Student: The target is a GntR family transcriptional regulator from Lactobacillaceae. In both chains, residues are numbered sequentially.
Target: MEFKDNIPIYLQIEDLIRNNIVNNEYHLGDKIPSVRELSLELSVNINTVQKAISNLVDDGIVITKRGQGNFVTEDVSVIDKLRDDQIHEIVEEMYYALSALNLDNDQIISKVKTYIEKKGELKNGKRNRNKGFIIQ
Starting nanobody: EVQLVESGGGLVQPGGSLRLSCTASGMDFRKYVFGWYRQAPGNQRELAATISDRDNTDYADSVKGRFTISRDKNTVYLQMNSLKPEDTAVYYCHLLRRRYVGIYQDYWGQGTQVTVSS

Backbone model:
Amino acid sequence: MEFKDNIPIYLQIEDLIRNNIVNNEYHLGDKIPSVRELSLELSVNINTVQKAISNLVDDGIVITKRGQGNFVTEDVSVIDKLRDDQIHEIVEEMYYALSALNLDNDQIISKVKTYIEKKGELKNGKRNRNKGFIIQ
Amino acid sequence: EVQLVESGGGLVQPGGSLRLSCTASGMDFRKYVFGWYRQAPGNQRELAATISDRDNTDYADSVKGRFTISRDKNTVYLQMNSLKPEDTAVYYCHLLRRRYVGIYQDYWGQGTQVTVSS
Repeated sequence: MEFKDNIPIYLQIEDLIRNNIVNNEYHLGDKIPSVRELSLELSVNINTVQKAISNLVDDGIVITKRGQGNFVTEDVSVIDKLRDDQIHEIVEEMYYALSALNLDNDQIISKVKTYIEKKGELKNGKRNRNKGFIIQ
Repeated sequence: EVQLVESGGGLVQPGGSLRLSCTASGMDFRKYVFGWYRQAPGNQRELAATISDRDNTDYADSVKGRFTISRDKNTVYLQMNSLKPEDTAVYYCHLLRRRYVGIYQDYWGQGTQVTVSS
């Protein structure tokens, strides 16, 4: 994994763990690699890894079990909130960007609906060569 | 559009104190990290301190125990005590906006000069 220079490393470790939970690489109650294992795997100072883990514990996403290590929370509502917060961030960014192009709410809804309808057509087996541009 | 307005720089004797402030406008208060970076002549810009929207703080070793970062709503402060000539630099307010997991957007102030004269 390659870290970006302008973002604190501990935040990037937090994001990595959050993403593994949201994408189901880690499940409720799963054991997370130890601070030492993460330090070795990511080539990051052990104190930086500990800071990331401590922040996730403070957020209730990770639970420390004394003598056993760190685990993903078993609280479904915490994980649901984590996912819902990420969805909100994406929708908020979309809304702000489209509003800056002077679309009103009805126009935004219409554009999103049209895009989703075209994606549904692609999923239903209609072959459409989208070389390049739609990948963005 | 996010804008960062810094103040509080200046000239101070060794051992003195300064308080920098930075006010962010045009932003939501969700998922932000404020920071202060500094750049001495001929050097790369380096992190001095950060504070998250959850008030988690971090400090560079060179300033730990002497600098305190704090936040009140959309304003971030850096209290600099026991200043040394090596603290002389342009100090930049930095705001890191999280768009979604792994994606960030940063903003920079224009910088404020801090000079610690021997």
Every structure and every binding outcome we discuss is computed, not measured.

Student: The first step combines T50W and L96E. In the starting design, which is the current lead, the binder's T50 makes slight contact with the target's Y10, and L96 packs against the target's I7. Is this variant predicted to bind more or less avidly than the current lead?

Tutor: Less avidly, by prediction, so the lead stays as it is. The model doesn't place either new side chain reliably. A likely reason is that E96 brings a charge to a spot where leucine met nonpolar I7.

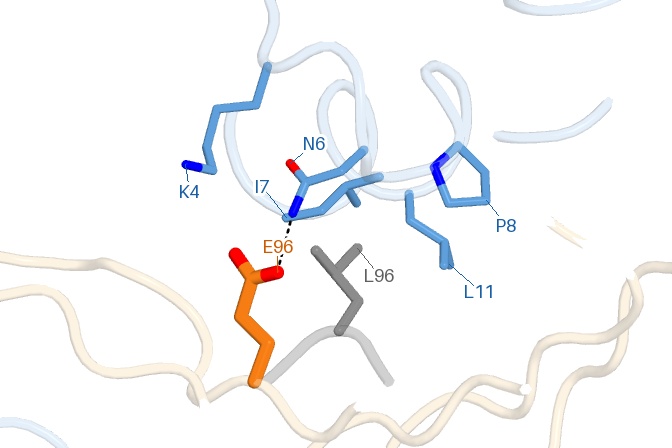
L96E in the binder, with the old side chain in gray, the new one in orange and target residues K4, N6, I7, P8 and L11 in blue. Throughout, dashed lines are the polar contacts of just the one model drawn; the text goes by what most predictions agree on, which may be fewer bonds.

Student: Next come R30T, R98N and D106N. R30 forms a salt bridge with target E92, R98 forms one with target D15 while sitting near the like-charged R18, and D106 hydrogen-bonds to target N6. Does predicted binding get better or worse?

Tutor: Worse, most likely, and none of the three is kept. The new contacts can't be read with confidence. The probable cost is charge: two arginines that faced target acids become neutral.

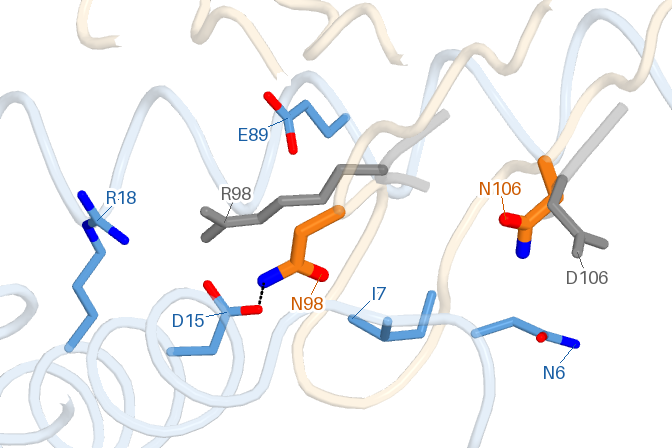
R98N and D106N in the binder, near target residues N6, I7, D15, R18 and E89.

Student: The third step pairs H94L with G102E. H94 only grazes target N6, while G102 makes a backbone hydrogen bond to target K4. What is the expected effect on affinity?

Tutor: No discernible effect is predicted, and the current lead is retained. The model is too unsure of the new side chains to say what they touch, so the contacts don't explain why the pair is tolerated.

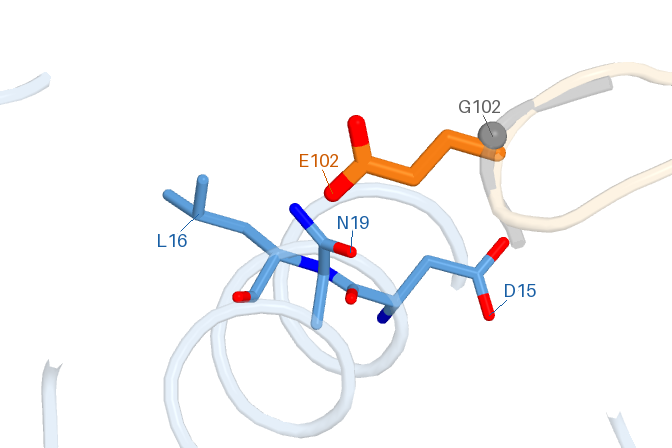
G102E in the binder, near target residues D15, L16 and N19.

Student: Now L96Y, Y100W and Y104R go in together. L96 packs on target I7, Y100 on target I90, and Y104 both packs on I7 and hydrogen-bonds to D15. Tighter, looser or the same?

Tutor: Looser, according to the prediction, so all three are dropped. No dependable new contacts emerge. Y104R may matter, since it trades an aromatic ring beside I7 for a charged chain, but the step doesn't separate the three.

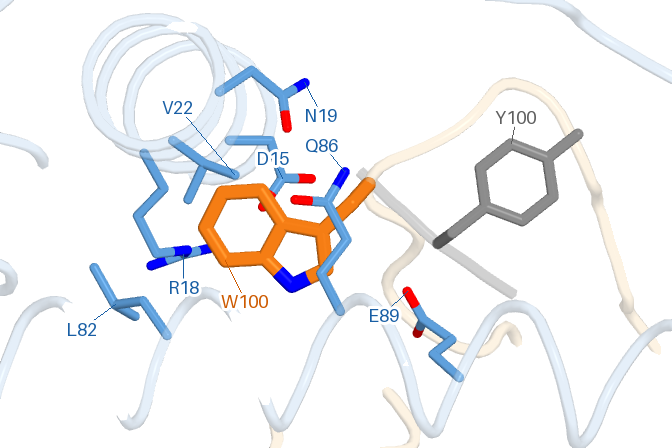
Y100W in the binder, near target residues D15, R18, N19, V22, L82, Q86 and E89.

Student: The fifth step is R99I with D106N. R99 packs on target E93 and forms a salt bridge with it; D106 hydrogen-bonds to target N6. Does the variant gain or lose predicted affinity?

Tutor: It loses affinity in the prediction, and the lead is unchanged. The new positions are poorly defined in the model. Isoleucine can't pair with the charge on E93, which plausibly hurts, though D106N may contribute too.

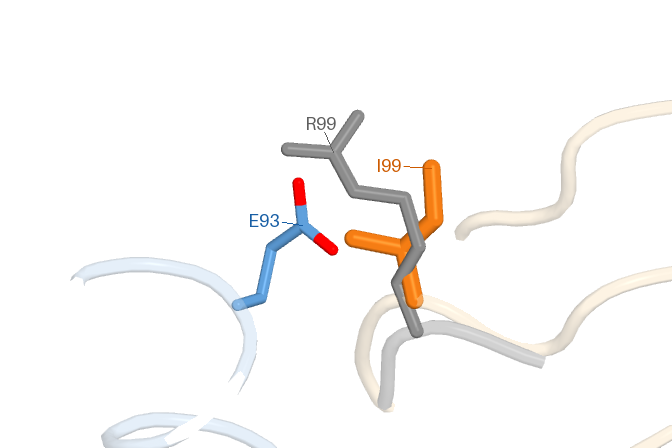
R99I in the binder, beside target residue E93.

Student: The next substitutions are D28L, R30E and R97G. D28 sits close to target E92, a like charge. R30 forms a salt bridge with E92, and R97 forms one with target E93. Would this variant be expected to bind more or less avidly?

Tutor: Less avidly, the prediction says, and nothing is carried forward. The modelled contacts are again unclear. D28L removes a like charge, but R30E puts a new one near E92 and R97G removes a positive partner for E93, so the net change in charge is probably unfavorable.

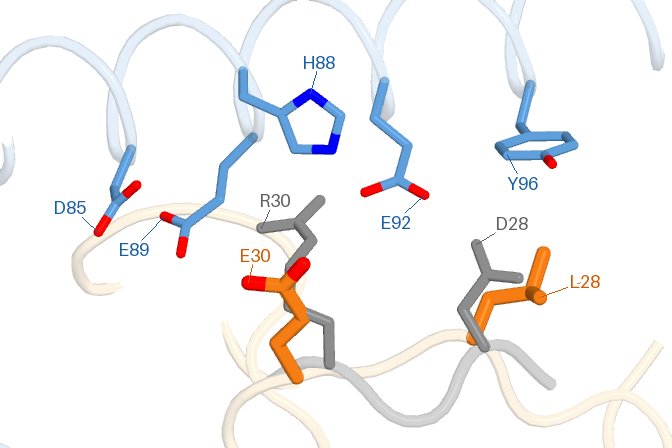
R30E and D28L in the binder, near target residues D85, H88, E89, E92 and Y96.

Student: Step seven is R99K with V101I. R99 packs on target E93 and forms a salt bridge with it, while V101 packs on target D15 and Q86. Better or worse predicted binding?

Tutor: Better, most likely, so both substitutions join the current lead. K99 still packs on E93. I101 packs on D15, R18 and Q86, and its backbone hydrogen-bonds to Q86. The larger isoleucine probably fills more space, while lysine keeps the positive charge.

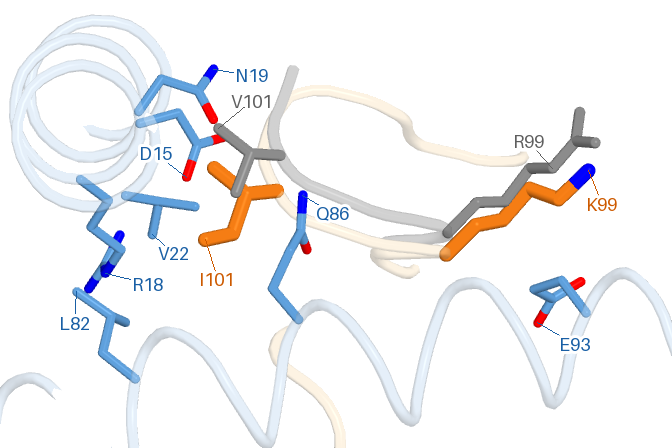
V101I and R99K in the binder, near target residues D15, R18, N19, V22, L82, Q86 and E93.

Student: On that new lead, N56Q and Y104W are tried. N56 packs on target K51; Y104 packs on target I7 and D15 and hydrogen-bonds to D15. How should affinity change?

Tutor: An increase is predicted, and both are kept. Q56 hydrogen-bonds to target N55. W104 packs on I7 and L11 and still hydrogen-bonds to D15. Tryptophan's larger aromatic surface likely suits those two nonpolar residues.

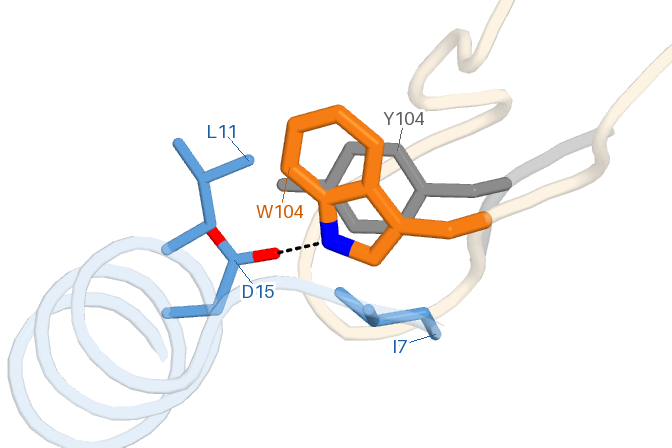
Y104W in the binder, near target residues I7, L11 and D15.

Student: Step nine puts tyrosine back with W104Y and adds D106S. W104 packs on target I7 and L11 and hydrogen-bonds to D15; D106 makes only slight contact with target N6. Tighter, looser or the same?

Tutor: Looser is the prediction, so W104 and D106 stay. Y104 still packs on I7, L11 and D15 and keeps its hydrogen bond, while S106 has no steady contact. The local contacts explain little, but R98 also loses its salt bridge with D15, which may weaken the charge pairing.

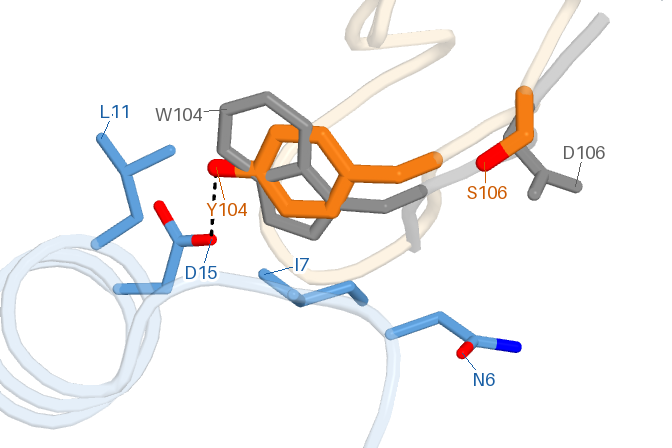
W104Y and D106S in the binder, near target residues N6, I7, L11 and D15.

Student: R30Y, R54N and K99Y come next. R30 forms salt bridges with target E89 and E92, R54 forms one with target D59 and packs on N55, and K99 packs on target E93 and forms a salt bridge with it. Gain or loss of affinity?

Tutor: A large predicted loss, so the lead keeps all three original residues. The model gives no trustworthy view of the replacements. Removing three positive charges that face target acids is the likely problem.

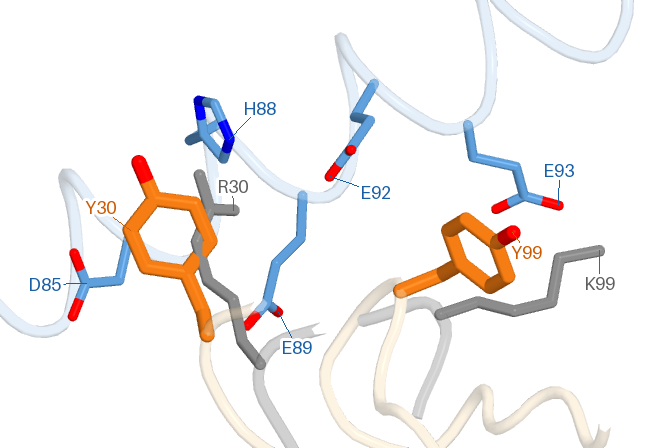
R30Y and K99Y in the binder, near target residues D85, H88, E89, E92 and E93.

Student: K99Y returns, this time with M27H. M27 packs on target Y96, and K99 has the same packing and salt bridge with E93. Is the variant expected to bind more or less avidly?

Tutor: Far less avidly, by prediction, and neither is adopted. H27 still packs on Y96 and Y99 still packs on E93, but the salt bridge at 99 is gone, as is R30's with E89. Packing alone probably doesn't replace the lost charge pairing.

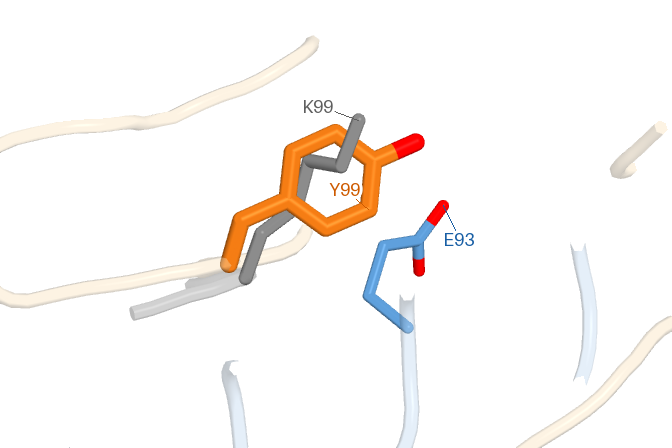
K99Y in the binder, beside target residue E93.

Student: Step twelve is D53W with I103N. Neither D53 nor I103 has a steady contact with the target. Does predicted binding improve or worsen?

Tutor: It improves, most likely, and both enter the current lead. W53 now packs on target L11, while N103 still touches nothing steadily. A large aromatic side chain beside a nonpolar leucine is a plausible source of the gain.

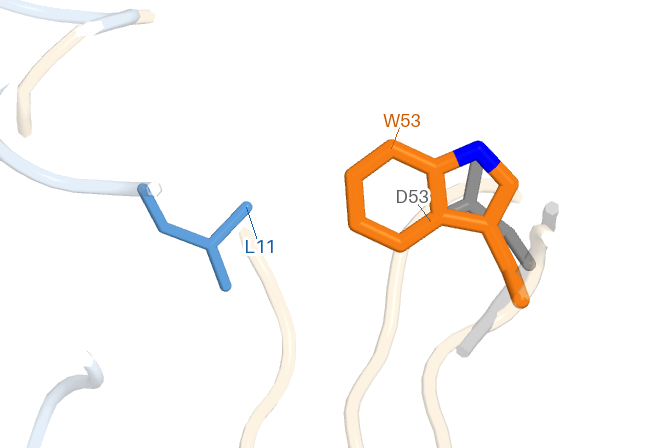
D53W in the binder, beside target residue L11.

Student: Now R54H, D58Y and L96H. R54 forms salt bridges with target E14 and D59 and packs on N55, D58 has no steady contact, and L96 packs on target I7. What happens to affinity?

Tutor: A large decrease is predicted, so the lead stands. Y58 packs on target Y10 and K51, and H96 on I7, P8 and L11, yet H54 has no steady contact. The added packing apparently doesn't make up for R54's lost salt bridges.

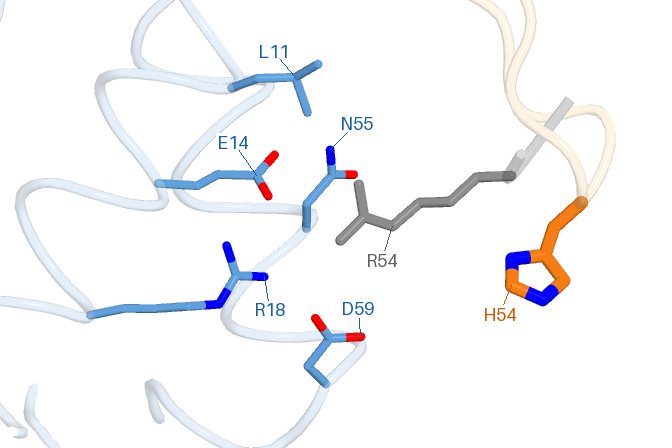
R54H in the binder, near target residues L11, E14, R18, N55 and D59.

Student: R98L and K99D follow. R98 forms salt bridges with target D15 and E89, though it also sits near R18, and K99 packs on target E93. What's the verdict: tighter, looser or the same?

Tutor: Much looser, the prediction suggests, and both are rejected. The new contacts can't be resolved. Leucine can't form R98's salt bridges, and D99 would set a negative charge near E93, so electrostatics is the likely cause.

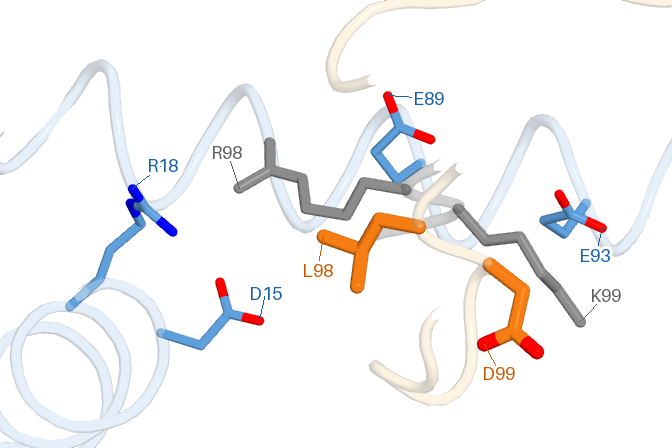
R98L and K99D in the binder, near target residues D15, R18, E89 and E93.

Student: The next step is D58E, L96A and Q105E. D58 and Q105 lack steady contacts, and L96 packs on target I7. Does the variant gain or lose?

Tutor: It gains affinity in the prediction, and all three are carried forward. E58 packs on target Y10, A96 makes only slight contact with N6 and I7, and E105 lightly touches K4. W104 also gains a backbone hydrogen bond to K4. Glutamate's longer side chain may help 58 reach Y10, but the step can't assign credit.

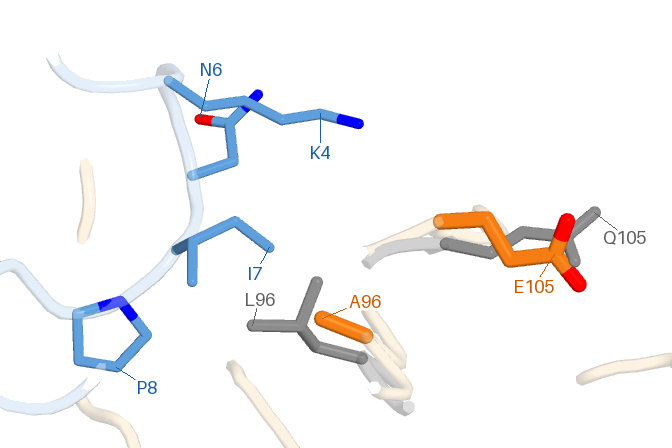
L96A and Q105E in the binder, near target residues K4, N6, I7 and P8.

Student: R97N, R98G and E105L are tried on that lead. R97 forms a salt bridge with target E93, R98 forms them with D15 and E89, and E105 lightly touches K4. More or less avid binding?

Tutor: Far less avid, as predicted, so the lead is unchanged. None of the three new residues keeps a steady contact, and K99 also stops packing on E93. Losing two arginines opposite target acids is the likely main cost.

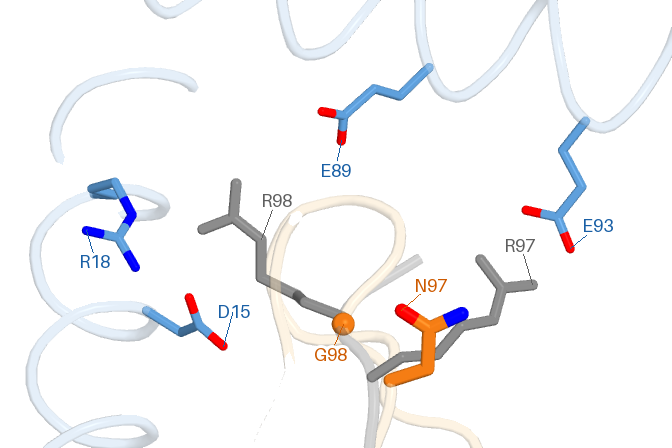
R98G and R97N in the binder, near target residues D15, R18, E89 and E93.

Student: R98S and D106E come next. R98 has the same salt bridges with D15 and E89, and D106 lightly touches target N6. Better or worse?

Tutor: Worse, most likely, and neither is kept. S98 does hydrogen-bond to D15, and E106 lightly touches N6 and I7. Still, neutral serine can't replace arginine's salt bridges, which probably outweighs the new contacts.

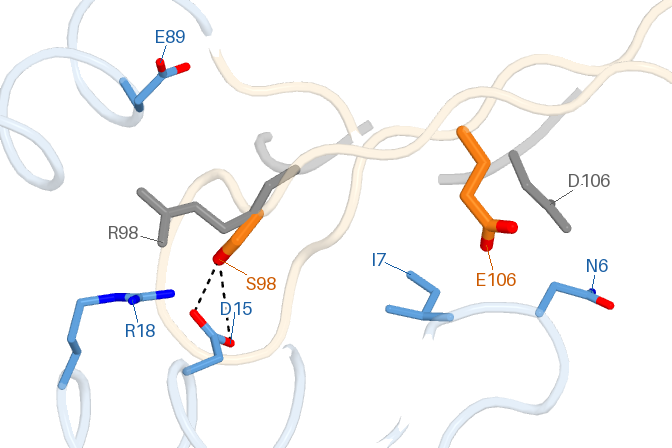
R98S and D106E in the binder, near target residues N6, I7, D15, R18 and E89.

Student: Then V33P with H94K. V33 packs on target P8, and H94 packs on target N6. How is affinity expected to respond?

Tutor: It drops sharply in the prediction, so V33 and H94 remain. P33 packs on target L11, K94's side chain hydrogen-bonds to N6's backbone, and K99 regains a salt bridge with E93. These contacts don't account for the drop; proline's rigidity might disturb the binder's own loop.

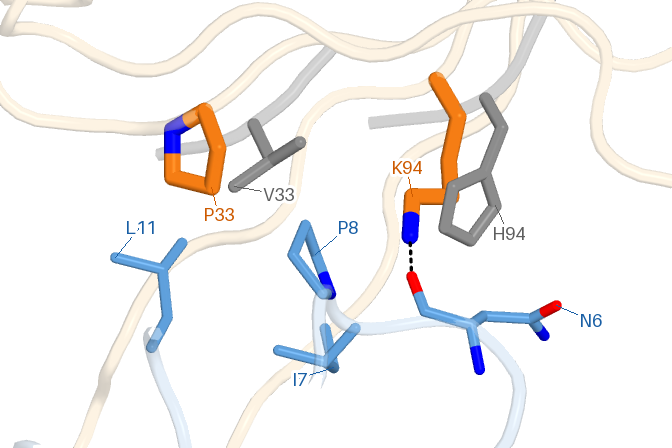
V33P and H94K in the binder, near target residues N6, I7, P8 and L11.

Student: So which design finishes as the best, and how does it compare with the start?

Tutor: It is the lead from the D58E, L96A and Q105E step, predicted to bind far better than the starting design.
Final nanobody: EVQLVESGGGLVQPGGSLRLSCTASGMDFRKYVFGWYRQAPGNQRELAATISWRDQTEYADSVKGRFTISRDKNTVYLQMNSLKPEDTAVYYCHLARRKYIGNWEDYWGQGTQVTVSS

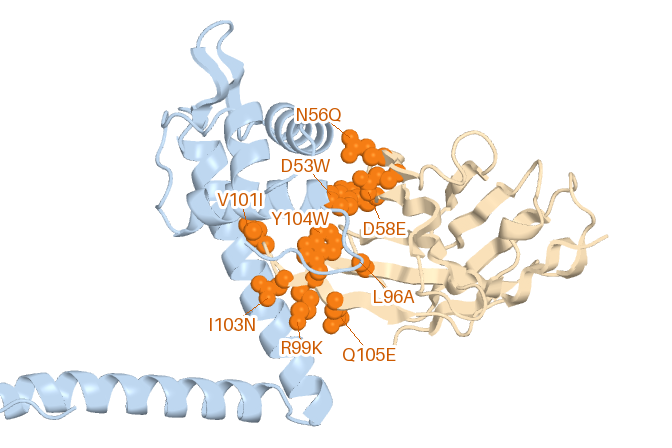
The whole final complex, with the target in pale blue, the binder in pale orange and the side chains that differ from the start as orange spheres.

Student: What does this target want from a binder?

Tutor: Above all, the predictions favor positive charge opposite its acids. R54 faces E14 and D59, R97 faces E93, and R98 faces D15 and E89. Every variant that replaces one of these is predicted to be weaker. Position 99 tolerates lysine for arginine, but steps with isoleucine, tyrosine or aspartate there all lose. R30 is also best left alone, though its contacts shift between models.

The second need is nonpolar and aromatic surface: W104 against I7 and L11, W53 against L11, Y100 against I90 and its neighbors, and I101 against D15, R18, N19 and Q86. At 96, alanine appears in a winning step, while glutamate, tyrosine and histidine appear only in losing ones, so a small residue seems sufficient. E58, beside Y10, also comes from a winning step.

What to avoid is neutral or acidic replacements at the arginine and lysine positions, and trading those charges for packing alone. Proline at 33 is a risk too, though it was tried only alongside H94K. Because every step combines substitutions, each of these lessons is a pattern across variants, not proof for a single residue.